User: What surface of bacterial cysteine dioxygenase does this 63-residue minibinder cover?

Target: MQALDFPGCRQLFAMIDDAVATGCERETTTRIRNGLAELIRTQAVQLPACVLEPVADHYARRELYRCEESGYSVVAMTWGPGQGTLIHDHSGLWCVEGVWHGQLEITQYELREQDGERFRFEAVGTNIAGVGSAGSLIPPHEYHTIRNPSASGVAVSLHIYKRALTCCSMFHPDQGEWYTRAARQLGLDEAA

Starting binder: QDIYYDWIYISPSGIRLEFIAENGKFYFLKEGEKEYRELTKEEAEEVLKKYKLNSDLWLRLIR

Structure prediction before any mutation:
């Protein structure tokens, strides 16, 4: 197993290890949310410089750690100016997210209906979250979009998944509140 | 149809707020306070307005 060595990484991984060891999804995600927010707020975690480098045509996903024993993964996402997502899921996995650098516009959605291959989502709120913000995304309440609202700056978020996320569904607008689903393979950008 | 939502929110102005929506109830913890307070819908509206949060975000979760 290869883990990147950066200030605070051992505290971060130990916190996640302890949370996962509880064996309860609600307890696990609560502990990770609280621990992540605190580690970011106190500046205990100083991510590698590569996470501040945006990629021009997509938001970057860089895996910082994958735990062989428990299966969880820690991914940094780098959002260049205006970069964002469609509504997406996490393949049935819980996720905990935190804002490490910059600000992110985050919109939560609730799935209200499914009619064959058409999905109706209702936006339930949009807020700009600053450094130290963190939240849990637990199925079936996991749908959201993320966007960097800055015209010039970079934002970085940390994402902790129950298991490494290699694919998800993206939801493309169709008509009104209706969307169509497309599968998306999720690649990783190199962490140097 | 229970909505589960939990966030530690740091506003652009740096204020730390914590929100939990579960089983039709809304819980709030302000920075420096030690206990979550269950809010009524009216109280949640006041908190969201005070801190300039999108008021639709949480109100749909309160019974």
């Amino acid at each position: 197993m290869q883990a990147l060595d950066f200030p605070g990484c051992r505290q971060l991984f130990a916190m996640i290890d302890d949370a996962v060891a509880t064996g309860c999804e609600r307890e696990t995600t609560t502990r990770i949310r609280n621990g992540l927010a605190e580690l970011i707020r106190t500046q205990a975690v100083q991510l590698p410089a590569c996470v501040l480098e945006p990629v021009a045509d997509h938001y970057a996903r860089r895996e910082l750690y994958r735990c062989e024993e428990s299966g969880y993964s820690v991914v940094a996402m780098t959002w260049g100016p205006g970069q964002g997502t469609l509504i997406h899921d996490h393949s049935g996995l819980w996720c905990v997210e935190g804002v490490w650098h910059g600000q992110l516009e985050i919109t939560q959605y609730e799935l209200r209906e499914q009619d064959g291959e058409r999905f109706r989502f209702e936006a339930v709120g949009t807020n700009i979250a600053g450094v130290g913000s963190a939240g849990s995304l637990i199925p079936p309440h996991e749908y959201h979009t993320i966007r960097n609202p800055s015209a010039s700056g970079v934002a970085v978020s940390l994402h902790i998944y129950k298991r490494a996320l290699t694919c998800c569904s993206m939801f493309h607008p169709d008509q009104g509140e209706w969307y169509t689903r497309a599968a998306r393979q999720l690649g990783l950008d190199e962490a140097a | 149809q229970d909505i589960y939502y939990d966030w530690i929110y740091i506003s652009p102005s740096g204020i730390r707020l914590e929100f939990i929506a579960e089983n039709g109830k809304f819980y709030f913890l302000k920075e420096g306070e030690k206990e979550y307070r269950e809010l009524t819908k009216e109280e949640a509206e006041e908190v969201l307005k005070k801190y300039k949060l999108n008021s639709d975000l949480w109100l749909r979760l309160i019974r």

Expert: It covers an exposed strand edge, the neighbouring strands and a helix bearing arginines. The binder's first strand pairs with the backbone of target A134 and S136. Binder W7 lies against target I106, binder D6 and E18 form salt bridges with target R33, and binder L57 rests on target V124 and G125. All structures and binding changes here come from computation, not measurement.

User: What does D2Y+I3M+W7F+E18A do?

Expert: Computed binding goes down sharply, and no reliable pose emerges. The starting binder's loop residues D2 and I3 only graze target H141, but W7 covers target I106 and S133 through G135. Phenylalanine offers a smaller ring, and alanine cannot keep E18's salt bridge. Either loss could matter. The start remains the current lead.

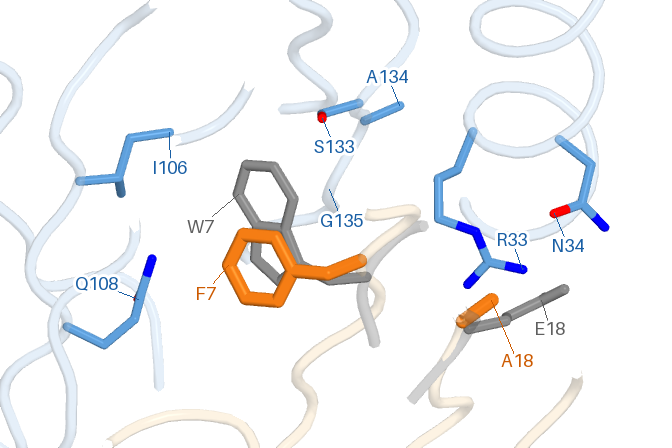
W7F+E18A near target R33, I106 and S133 to G135, with old side chains gray, new ones orange and target residues blue. Throughout, dashed lines are the polar contacts of just the one model drawn; a bond that most other predictions lack is treated as absent in the text.

User: How about L53F+L57K?

Expert: This variant takes computed binding down. In a binder loop, F53 makes fuller contact with target N127. On the second helix, K57 touches target A123 and V124 but leaves G125. A charged lysine may suit that nonpolar patch less than leucine, though the two effects are not separated.

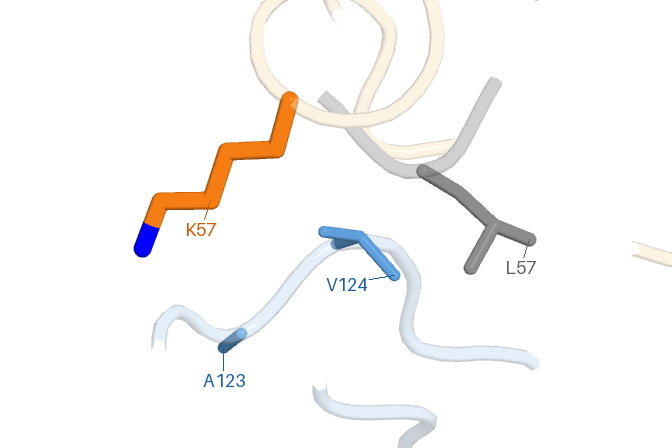
L57K beside target A123 and V124, with the old binder laid onto the new pose.

User: And P12A+E31Y?

Expert: Computed binding falls a long way, with no dependable placement of the binder. Both positions are in loops, where P12 touches target I128 and E31 pairs with target R41. Losing proline's rigidity or glutamate's charge could be responsible.

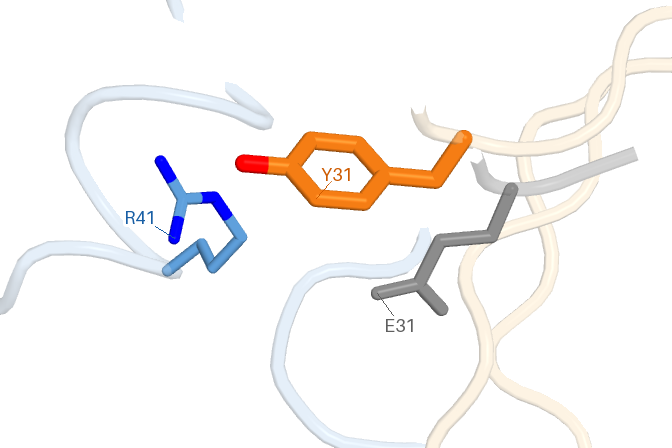
E31Y beside target R41.

User: What happens with E22D+Y36M+N54I+R60M?

Expert: There is a large drop in computed binding. D22, on the binder's second strand, gains a salt bridge to target R26. In the loops, M36 loses a faint contact with target R33, and I54 loses a backbone hydrogen bond to target N127. Helix residue M60 trades a salt bridge with target E122 for contact with G125 and V124, which binder L57 no longer touches. No single cause stands out.

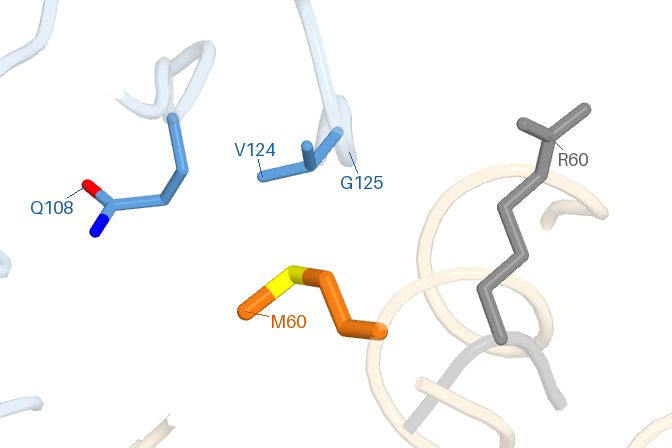
R60M near target Q108, V124 and G125, with the old binder laid onto the new pose.

User: What about D2Y+L57I?

Expert: Computed binding goes down steeply. Binder Y2 gains a backbone hydrogen bond to target H141, while I57 keeps target V124 but loses G125. Isoleucine branches close to the backbone and may fit this patch poorly, although the tyrosine could also contribute.

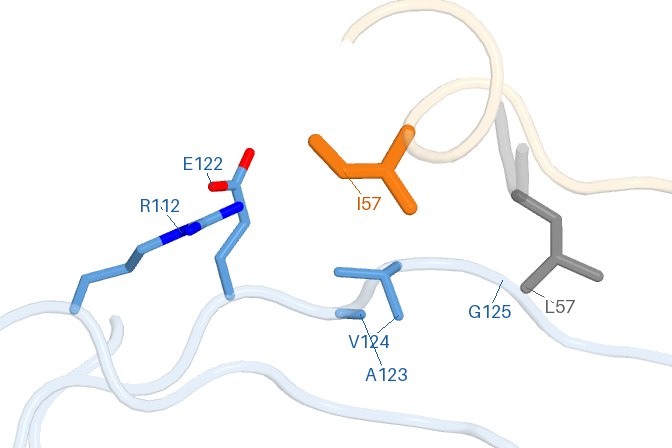
L57I near target E122 to G125, with the old binder laid onto the new pose.

User: How does D2E+E18P fare?

Expert: It sends computed binding far down and leaves the pose uncertain. D2E keeps its charge at the interface's rim. Proline removes the acid facing target R33 and a backbone hydrogen bond donor in the binder's second strand, making it the likelier cause.

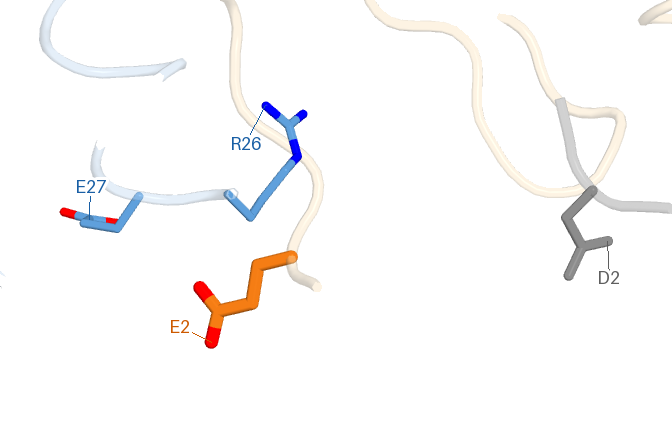
D2E near target R26 and E27, with the variant laid onto the earlier design's pose.

User: And D6E+I8M?

Expert: Computed binding drops heavily, again without a trustworthy pose. In the current lead, D6 bridges to target R26 and R33 and hydrogen bonds with S136, while I8 nestles against target R33 and A37. Both replacements keep the general chemistry, so length and shape probably matter along this strand.

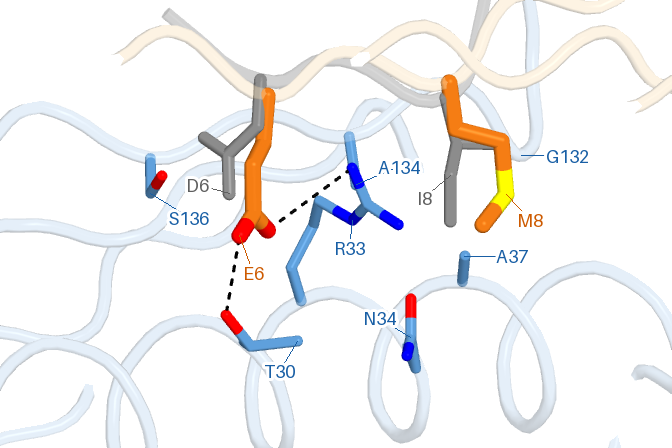
D6E+I8M near target R33, A37, A134 and S136.

User: What comes of I3N+E18D+K49E+L57F?

Expert: Computed binding goes up, and this variant becomes the current lead. Binder F57 keeps target V124 and G125 and also reaches Q108 and N127, suggesting that a flat ring covers this surface better. N3 settles against target H141, the shorter D18 retains the bridge to target R33, and E49, on the first helix, makes no lasting contact.

Binder Y5 and Y9 gain hydrogen bonds to target E110 and N127, respectively, while D6's backbone pairing and R60's salt bridge disappear. The gain belongs to the four replacements together.

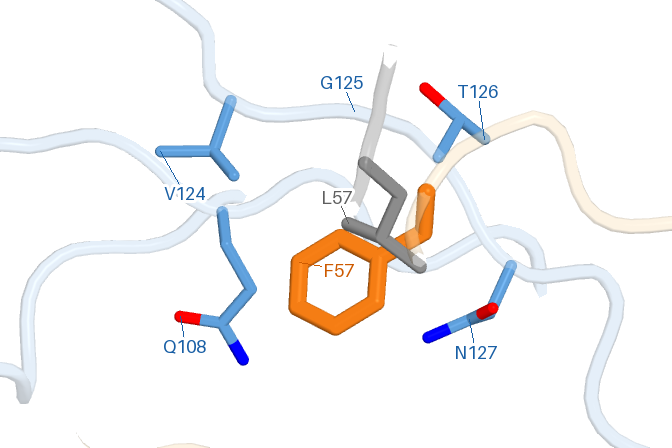
L57F among target Q108 and V124 to N127.

User: From there, what does D2Y+I8Y do?

Expert: Down goes computed binding, by a wide margin, and the binder cannot be placed reliably. In the current lead, D2 has a backbone hydrogen bond to target H141, and I8 fits against target R33, N34 and A37. Tyrosine may be too bulky beside that helix.

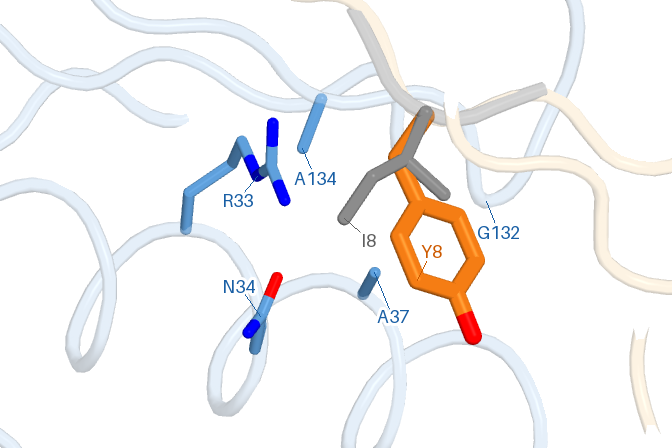
I8Y near target R33, N34, A37 and A134.

User: What about W7T+Y36D?

Expert: Computed binding plunges, with no convincing pose. Binder W7 spans target I106, A129 and S133 through G135, an area threonine probably cannot cover. Replacing binder Y36 also removes the side chain that now hydrogen bonds to target R33.

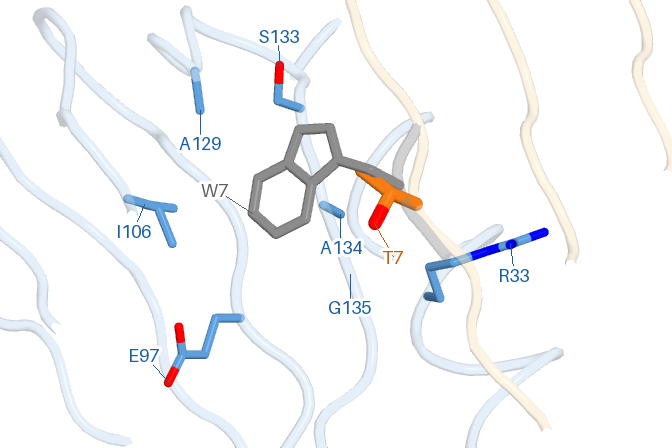
W7T near target I106, A129 and S133 to G135.

User: And Y5F+I8Y?

Expert: This pair lowers computed binding greatly. Lacking a hydroxyl, F5 on the first strand loses the hydrogen bond to target E110 and keeps only Q108. Binder Y8 retains isoleucine's contacts and adds a hydrogen bond to target E38, yet contacts shift elsewhere. The missing hydroxyl, the added bulk or both may outweigh that new bond.

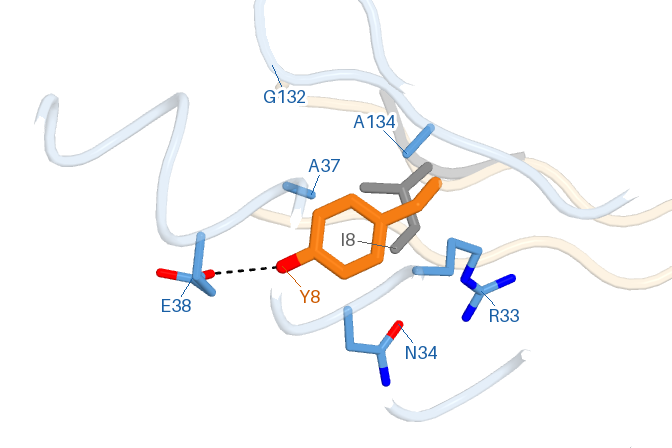
I8Y beside target R33, N34, A37 and E38.

User: How does N3T+D6Y turn out?

Expert: Computed binding goes down a great deal. Binder T3 still touches target H141. Y6 leans on target R33 but gives up aspartate's salt bridge there and its hydrogen bonds to target S136, which plausibly explains the drop.

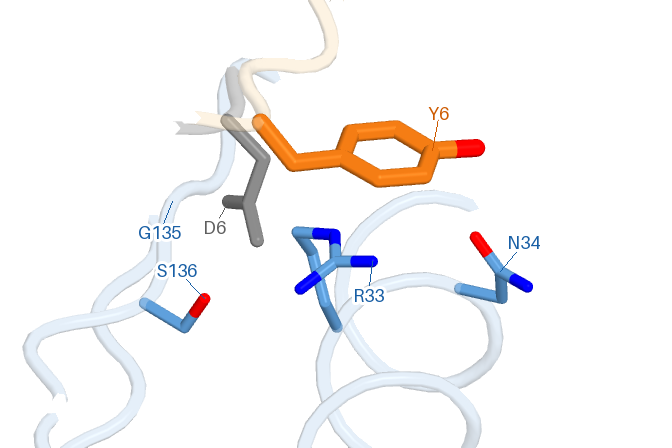
D6Y near target R33, N34, G135 and S136.

User: What is the effect of I20V+N54S?

Expert: Computed binding rises, so both replacements join the current lead. V20, on the second strand, only brushes target R33, as isoleucine does. Binder S54 turns a glancing contact into a hydrogen bond with the backbone of target T126. A small polar residue may fit this loop better, though its effect is not isolated.

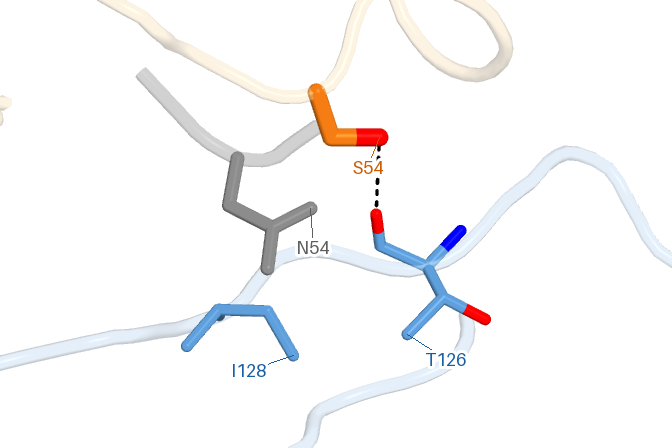
N54S beside target T126 and I128.

User: And I10P+R60S?

Expert: With these, computed binding goes up, and both are carried forward. P10, on the first strand, keeps target G132 and exchanges R41 for S133. S60 hydrogen bonds to the backbone of target V124, as arginine does, and binder D6 regains its backbone pairing with target S136. Proline may steady the strand's end, but the contacts do not settle the cause.

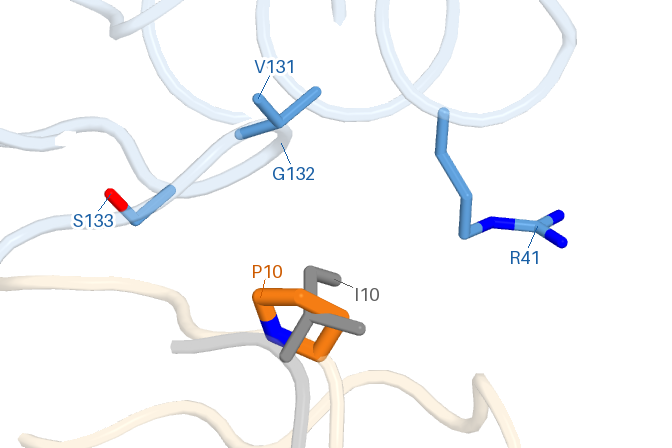
I10P near target R41 and V131 to S133.

User: What does W7F+Y9N give?

Expert: A steep fall in computed binding, without a credible pose, so the current lead stays. Its W7 reaches from target E97 and I106 across to G135, while its Y9 lies against and hydrogen bonds to target N127. Shrinking both aromatic side chains probably leaves too much of that surface uncovered.

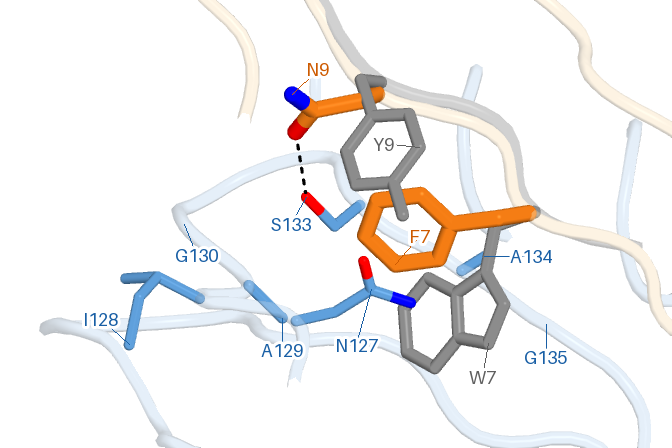
W7F+Y9N near target N127 to G130 and S133 to G135.

User: Which design is best overall?

Expert: The one carrying I3N+I10P+E18D+I20V+K49E+N54S+L57F+R60S. Its computed binding is far above the start's, and its interface is predicted with confidence.

Final binder: QDNYYDWIYPSPSGIRLDFVAENGKFYFLKEGEKEYRELTKEEAEEVLEKYKLSSDFWLSLIR

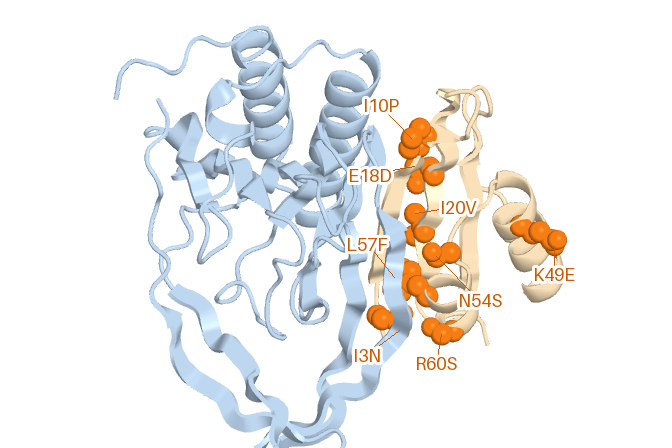
The whole final complex, with the target pale blue, the binder pale orange and side chains that differ from the start as orange spheres.

User: What does this target want from a binder?

Expert: The predictions favor a strand paired with target A134 and S136. Along it, they favor Y5's hydroxyl for target E110, a short acid at D6 for target R33 and S136, a broad ring at W7 over target I106, a compact hydrophobe at I8 against the target's helix, and Y9 for target N127.

Around that strand, the favored design places acidic D18 and E22 opposite target R33 and R26, aromatic F57 across target V124 to N127, proline at position 10, and small polar serines at 54 and 60.

The predictions argue against shrinking binder W7, enlarging D6, putting methionine or tyrosine at 8, removing the acid at 18, or using lysine or isoleucine at 57. Every variant combines replacements, so each preference remains an inference.